The target is an Hpt domain-containing protein from Acidobacterium: MALDDEKLATIQIKLDAIWKASKPALLERLATLESSCGEWLDHPENEDARQTAHDAAHKLAGVLGTFGLARGSQIASEIERIVSTPGHEPLPQMPHLLAELREMIVVKQ

The starting design is a 68-residue minibinder: SPSAEAIELIRELLELILEWAIEGGNEEEARRLVRAVQEAADVFGFSEREFERLVRALRRKRRRRRRR

Computed backbone of the complex, before any changes:
């Protein structure tokens, strides 16, 4: 094993440790996304809820990609896209997207 | 604001990435990794300014250590 490969493996171990340490805060950010999406779906005119959902989804998309949850990052990006357009009609698949996202974060060790 | 444990984890990871970049000539890949770690650091409560300060301090430290 080359020295560069050994250091890269150590970097991955540290990323895993950061994942474990950040998981509670990530679940809080997900709860914010779930709550704000729910409020926006019930009241599409609520711009504060829409903006909160946008910001939470954007941040989750970035961090989930960092930790190798490519599908989770894609889901968060899709949610971000949906909530980015004022007056966009809520999509019926939004609750399913949120449930899948939660499952991915919860089950990753 | 970030906990002491979170600060140490982020610092250790950045230090390893920067060492890997300097020793192996992986500067572009290291820059990608540092930006990815920055997104994670936001979850821990780092401001953008705090994170940038940490990265600059570690880069200065690595360059000085290697100039012997």
């Amino acid at each position: 094993m080359a020295l560069d490969d050994e250091k890269l493996a150590t970097i991955q171990i540290k990323l895993d440790a950061i994942w474990k340490a950040s998981k509670p805060a990530l679940l809080e950010r997900l709860a914010t996304l779930e709550s704000s999406c729910g409020e926006w779906l019930d009241h599409p005119e609520n711009e504060d809820a829409r903006q909160t959902a946008h910001d939470a989804a954007h941040k989750l998309a970035g961090v989930l990609g960092t930790f190798g949850l490519a599908r989770g990052s894609q889901i968060a990006s899709e949610i971000e896209r949906i909530v980015s357009t004022p007056g966009h009609e809520p999509l019926p698949q939004m609750p399913h997207l949120l449930a899948e996202l939660r499952e991915m974060i919860v089950v990753k060790q | 604001s970030p906990s002491a444990e979170a600060i140490e984890l982020i610092r250790e990871l950045l230090e390893l990435i920067l060492e890997w970049a300097i020793e192996g000539g992986n500067e572009e890949e290291a820059r990608r990794l540092v930006r990815a770690v920055q997104e994670a650091a936001d979850v821990f409560g780092f401001s953008e300014r705090e994170f940038e300060r940490l990265v600059r301090a570690l880069r200065r430290k690595r360059r000085r250590r290697r100039r012997r």

The site is mostly helical. It offers the target's hydrophobic L8, I11, L15, I18, L26, V63 and F67, smaller residues such as A21, S22 and T66, and the charged D4, K7, K14 and R29. All structures and binding changes here are computed by a predictive model, and none is measured at the bench. The starting design, which the model cannot place reliably on the target, is the first working design. Each mutant is made from the working design and compared with it.

E23D leaves predicted binding about the same. The change shortens an acidic side chain in the binder's first helix. Neither version docks convincingly, so there are no contacts to compare, and E23 stays.

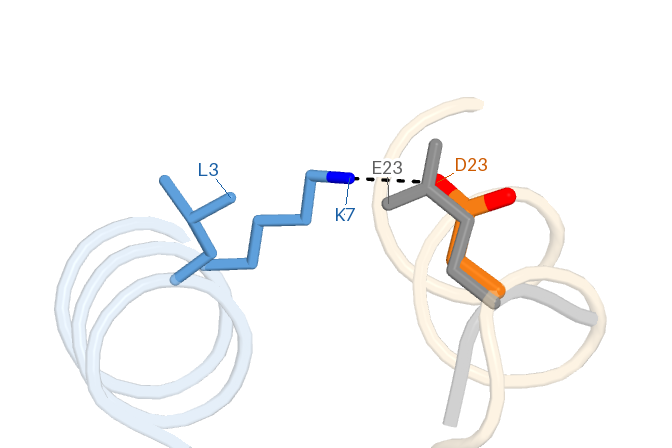
E23D near target L3 and K7, with the old side chain in gray, the new one in orange and target residues in blue. Dashes in these pictures mark polar contacts in a single prediction; only those that persist from model to model count as bonds in the text.

A36V makes no real difference to predicted binding. Valine adds a little hydrophobic bulk to the binder's second helix, but the placement remains uncertain and the change is dropped.

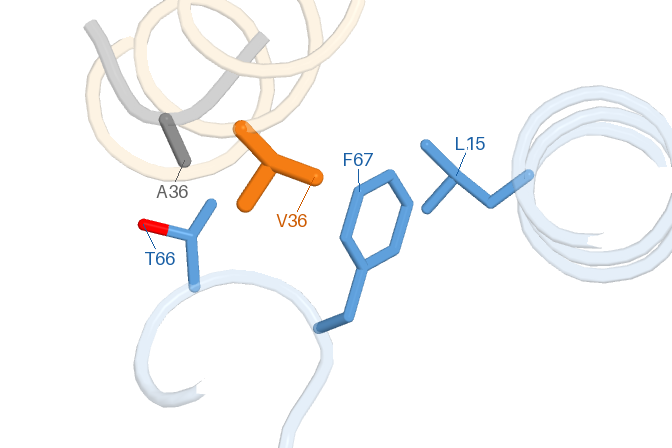
A36V with target L15, T66 and F67.

E19Y/D42N is predicted to diminish binding. It removes a negative charge from each of the two helices. With neither design reliably placed, contacts cannot explain the loss.

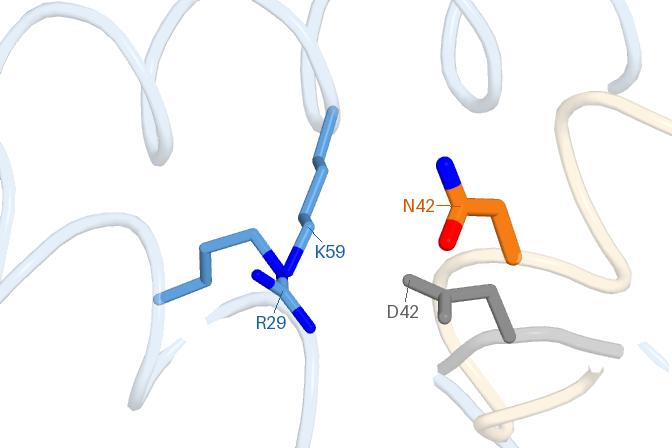
D42N with target R29 and K59.

W20Y/A36I gives a predicted gain and becomes the working design. The binder now has a credible position on the target. Its Y20, in the first helix, lies against target D4, K7, L8 and I11, while its I36, in the second, meets target T66. Tyrosine may fit where tryptophan is too broad, and isoleucine may span a gap that alanine and valine cannot. Because the changes arrive together, neither can be given the credit.

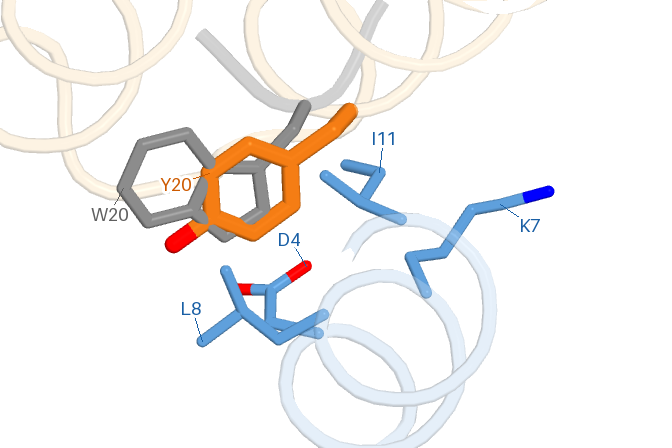
W20Y with target D4, K7, L8 and I11.

E39S/F44Y is expected to be a weaker binder. In the working design, the second helix sets E39 against target T66 and F44 against target A21 and S22. The mutant has no dependable placement. Tyrosine's hydroxyl may be awkward in a close fit, but the serine could also contribute.

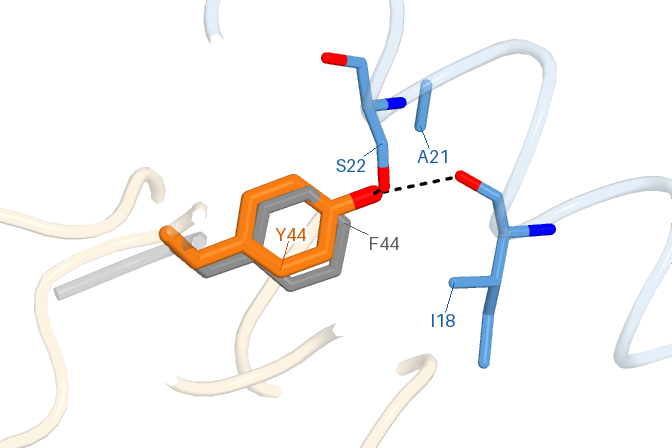
F44Y with target I18, A21 and S22.

Y20V is predicted to bind more weakly. The ring that covers target K7, L8 and I11 gives way to a short, branched side chain, and the docking becomes uncertain. Valine is hydrophobic, but it probably lacks the reach and flat surface this patch needs.

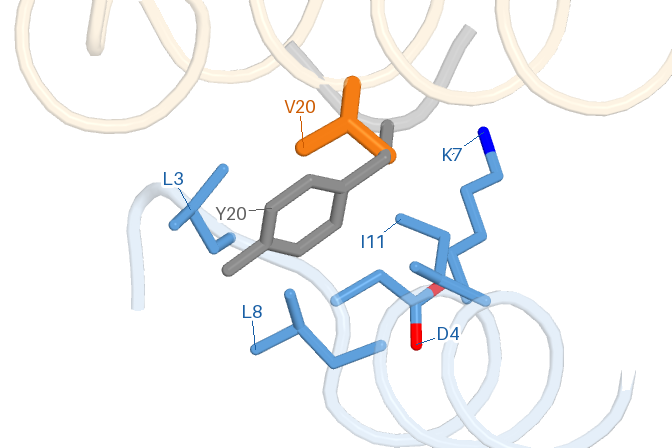
Y20V with target L3, D4, K7, L8 and I11.

With E23T, predicted binding is essentially unchanged. The binder's E23 forms a salt bridge with target K7, which threonine only grazes. Contacts from binder L9 to target A17 and from binder Y20 to target D4 also disappear. An exposed salt bridge competes with water, which may be why this one seems dispensable. The working design keeps E23.

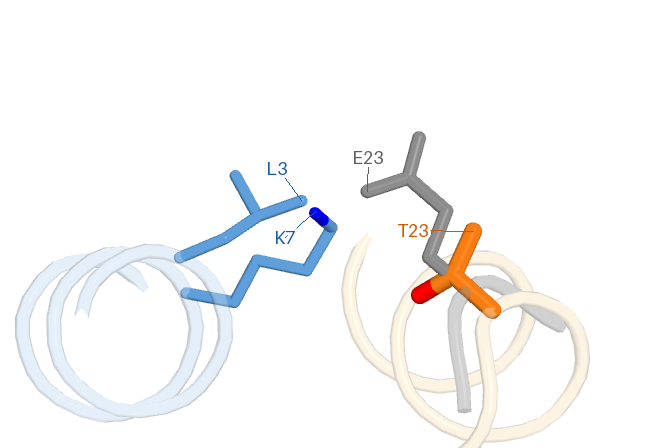
E23T with target L3 and K7.

G24R/I36N brings a predicted loss. The binder's G24, in a loop, just brushes target D4, and its I36 rests on target T66. After the changes, the model no longer settles on a binding position. Asparagine puts a polar amide where a hydrocarbon fits, and replacing glycine may strain the loop. Either could be responsible.

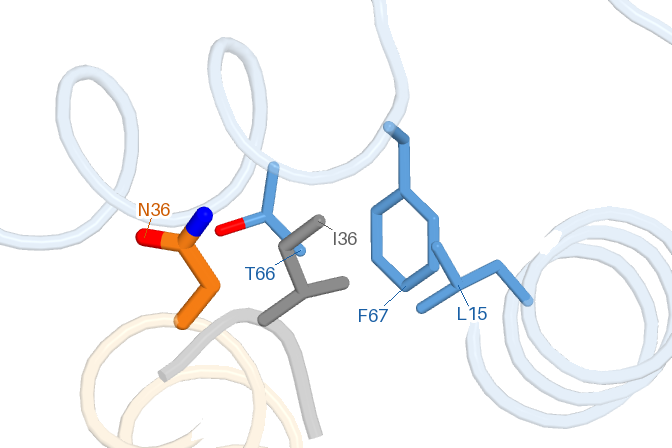
I36N with target L15, T66 and F67.

E19W is predicted to weaken binding. The binder's E19 both lies along target K7 and pairs with its charge, whereas the tryptophan mutant cannot be placed with confidence. Together with the earlier E19Y/D42N mutant, this suggests that an aromatic ring is a poor substitute for the flexible acid.

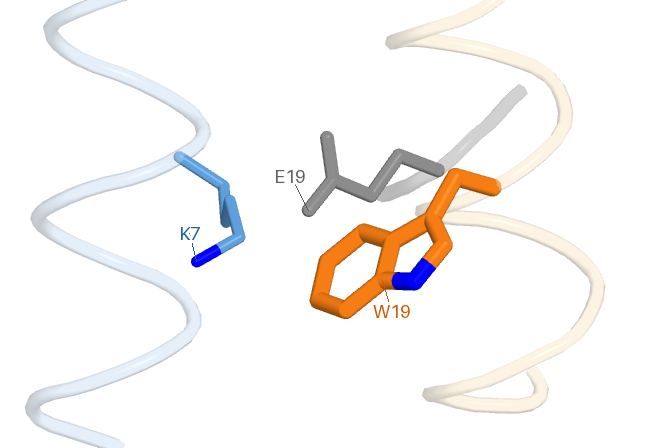
E19W with target K7.

E12K/F44D produces a large predicted loss. The binder's E12 forms a salt bridge with target K14, so lysine would turn an attraction into a repulsion. Aspartate at binder position 44 would put a charge where a ring covers target A21 and S22. The mutant has no reliable placement, and the cost cannot be divided between the changes.

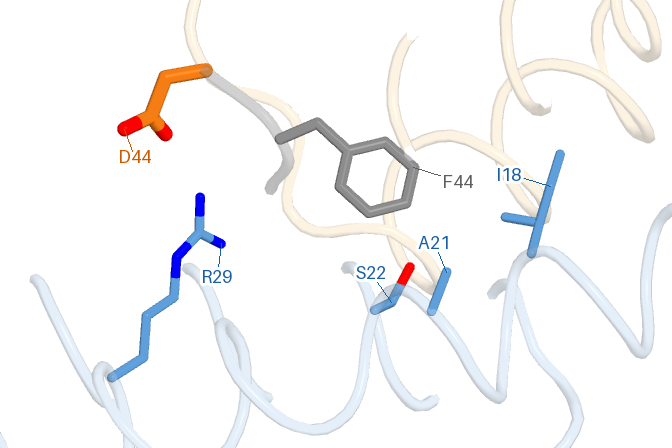
F44D, laid onto the working design's pose, with target I18, A21, S22 and R29.

L13E/L16R is expected to bind less well. Both leucines belong to the binder's first helix: L13 nestles among target I11, K14, L15 and I18, and L16 touches target T10 and K14. With charges in their place, the docking is again uncertain. Burying a charge is costly, so the pair probably spoils a hydrophobic face.

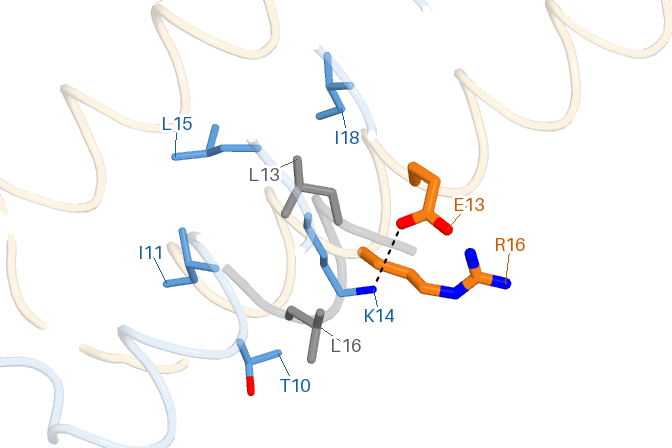
L13E/L16R with target T10, I11, K14, L15 and I18.

L33F is predicted to boost binding greatly, and it is carried forward. Leucine at this position in the second helix reaches only target I11, but phenylalanine spreads across target L8, I11 and L15. The larger ring seems to fill hydrophobic space that leucine leaves open. The rest of the helix adjusts too: binder E39 picks up target V63, and binder A40 trades target F67 for I18.

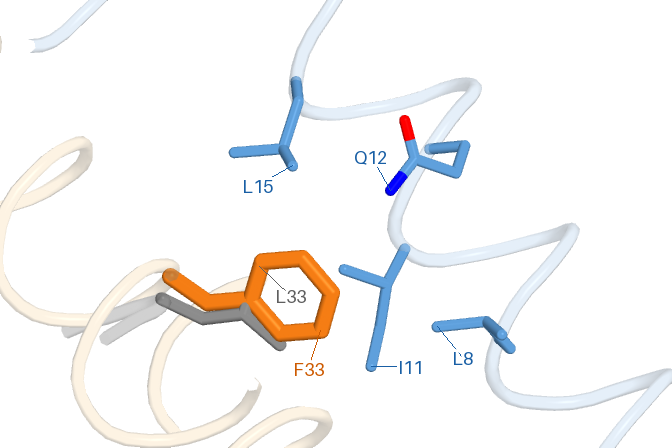
L33F with target L8, I11, Q12 and L15.

E39A is predicted to bind more tightly and joins the working design. Glutamate lies against target V63 and T66, while alanine keeps only T66. The gain comes despite that lost contact, and despite binder E23 now sitting near the like-charged target D4. A likely reason is that glutamate must shed water beside an uncharged surface with no salt bridge in return. Alanine avoids that cost and also favors a helix, which serine, tried earlier alongside F44Y, does less well.

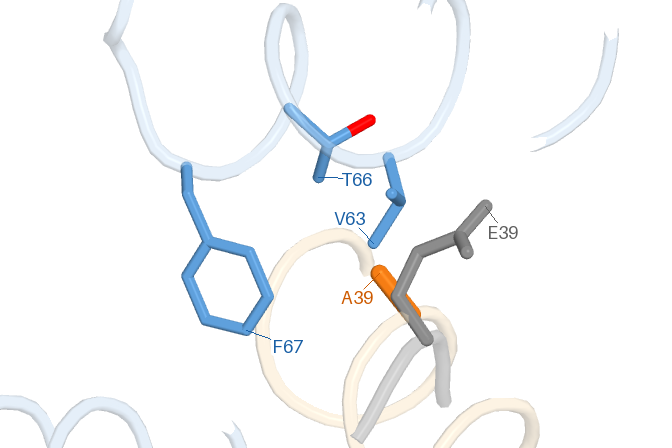
E39A with target V63, T66 and F67.

Y20I is expected to be a much weaker binder. Isoleucine keeps target K7 and I11 but loses L8 and touches L3 instead. Binder L16 gains target I11, binder N26 gains target L3, and binder E23 moves away from target D4, yet none of this compensates. As with valine, a branched aliphatic side chain appears unable to replace the tyrosine ring.

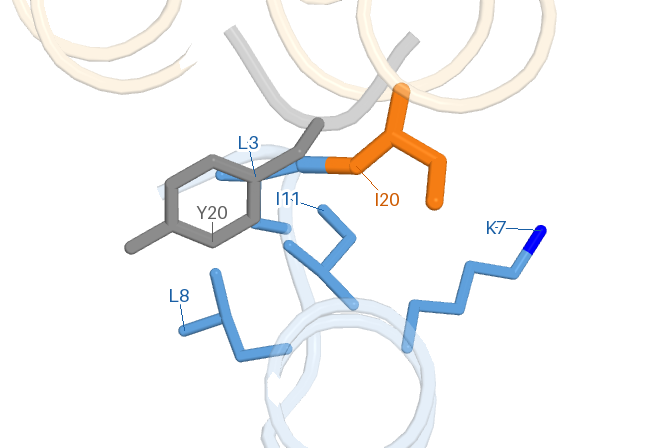
Y20I with target L3, K7, L8 and I11.

A6E yields a predicted gain and is kept. Neither residue makes a lasting contact with the target, although binder L16 now meets target T10 and binder E19 lies along target K7. Glutamate near the start of a helix can stabilize it, so the effect may be indirect. The contacts do not establish the cause.

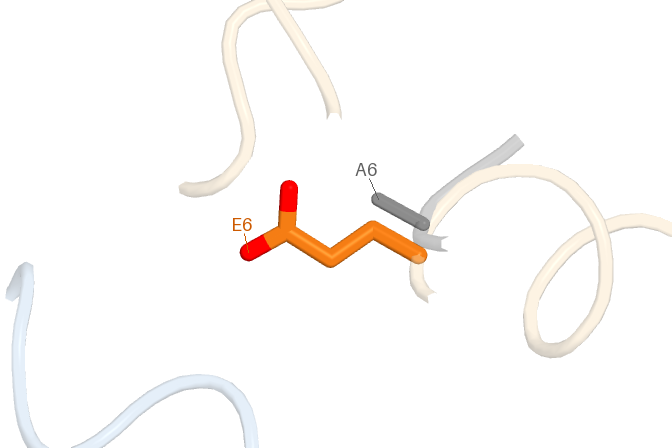
A6E, with no target residue close enough to be drawn.

F44W is predicted to diminish binding. Tryptophan keeps phenylalanine's contacts with target I18, A21 and S22 and adds a hydrogen bond to S22. Elsewhere, binder I17 gains target I11, but binder I10 loses target I18 and binder L16 loses target T10. The bulkier ring may shift the first helix, costing more than the hydrogen bond returns, and F44 stays.

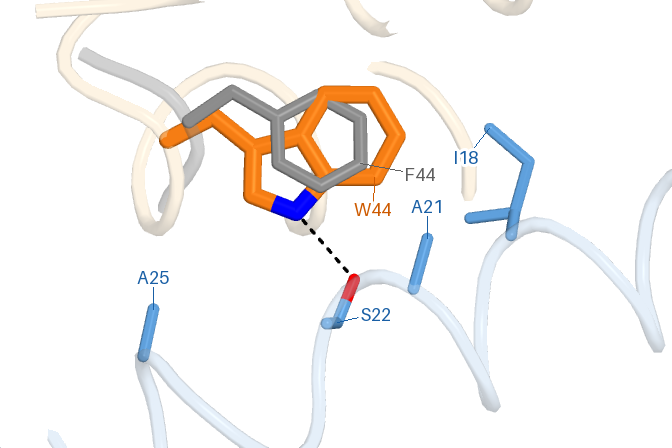
F44W with target I18, A21, S22 and A25.

The best design overall carries A6E/W20Y/L33F/A36I/E39A. It has a confidently modelled interface and is predicted to bind far more tightly than the starting design: SPSAEEIELIRELLELILEYAIEGGNEEEARRFVRIVQAAADVFGFSEREFERLVRALRRKRRRRRRR

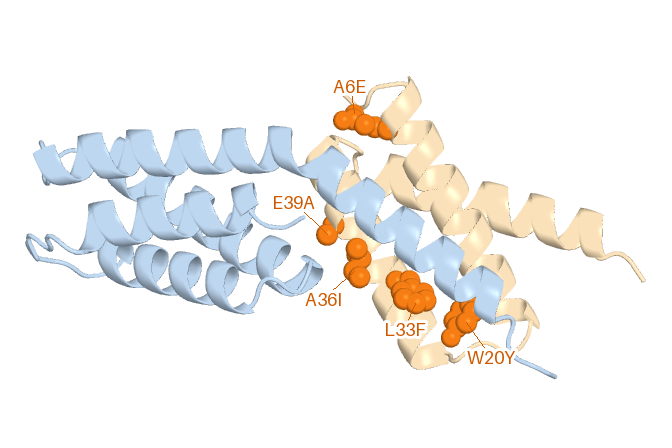
The final complex, with the target in pale blue, the binder in pale orange and the side chains that differ from the start as orange spheres.

For this target, the predictions favor two binder helices that together cover the hydrophobic strip of target L8, I11, L15 and I18. The best-supported choices on the binder are tyrosine at 20 and phenylalanine at 33, both against target L8 and I11, and phenylalanine at 44, against target I18, A21 and S22. Aliphatic side chains fill in around them: binder L9, I10, L13, L16 and A40 along the strip, binder I36 against target L15, T66 and F67, and binder V43 against target S22 and L26. Beside target T66, the model prefers a small, uncharged alanine at binder position 39.

At the rim, binder E12, E19 and D42 pair with target K14, K7 and R29, though only E19 is tested alone, and the acid at binder position 23 appears optional. The predictions argue against valine or isoleucine at binder position 20 and against tryptophan at 19 or 44. With less certainty, because these changes come in pairs, they also disfavor reversing the charge at 12 and placing polar or charged side chains at 13, 16, 36 or 44.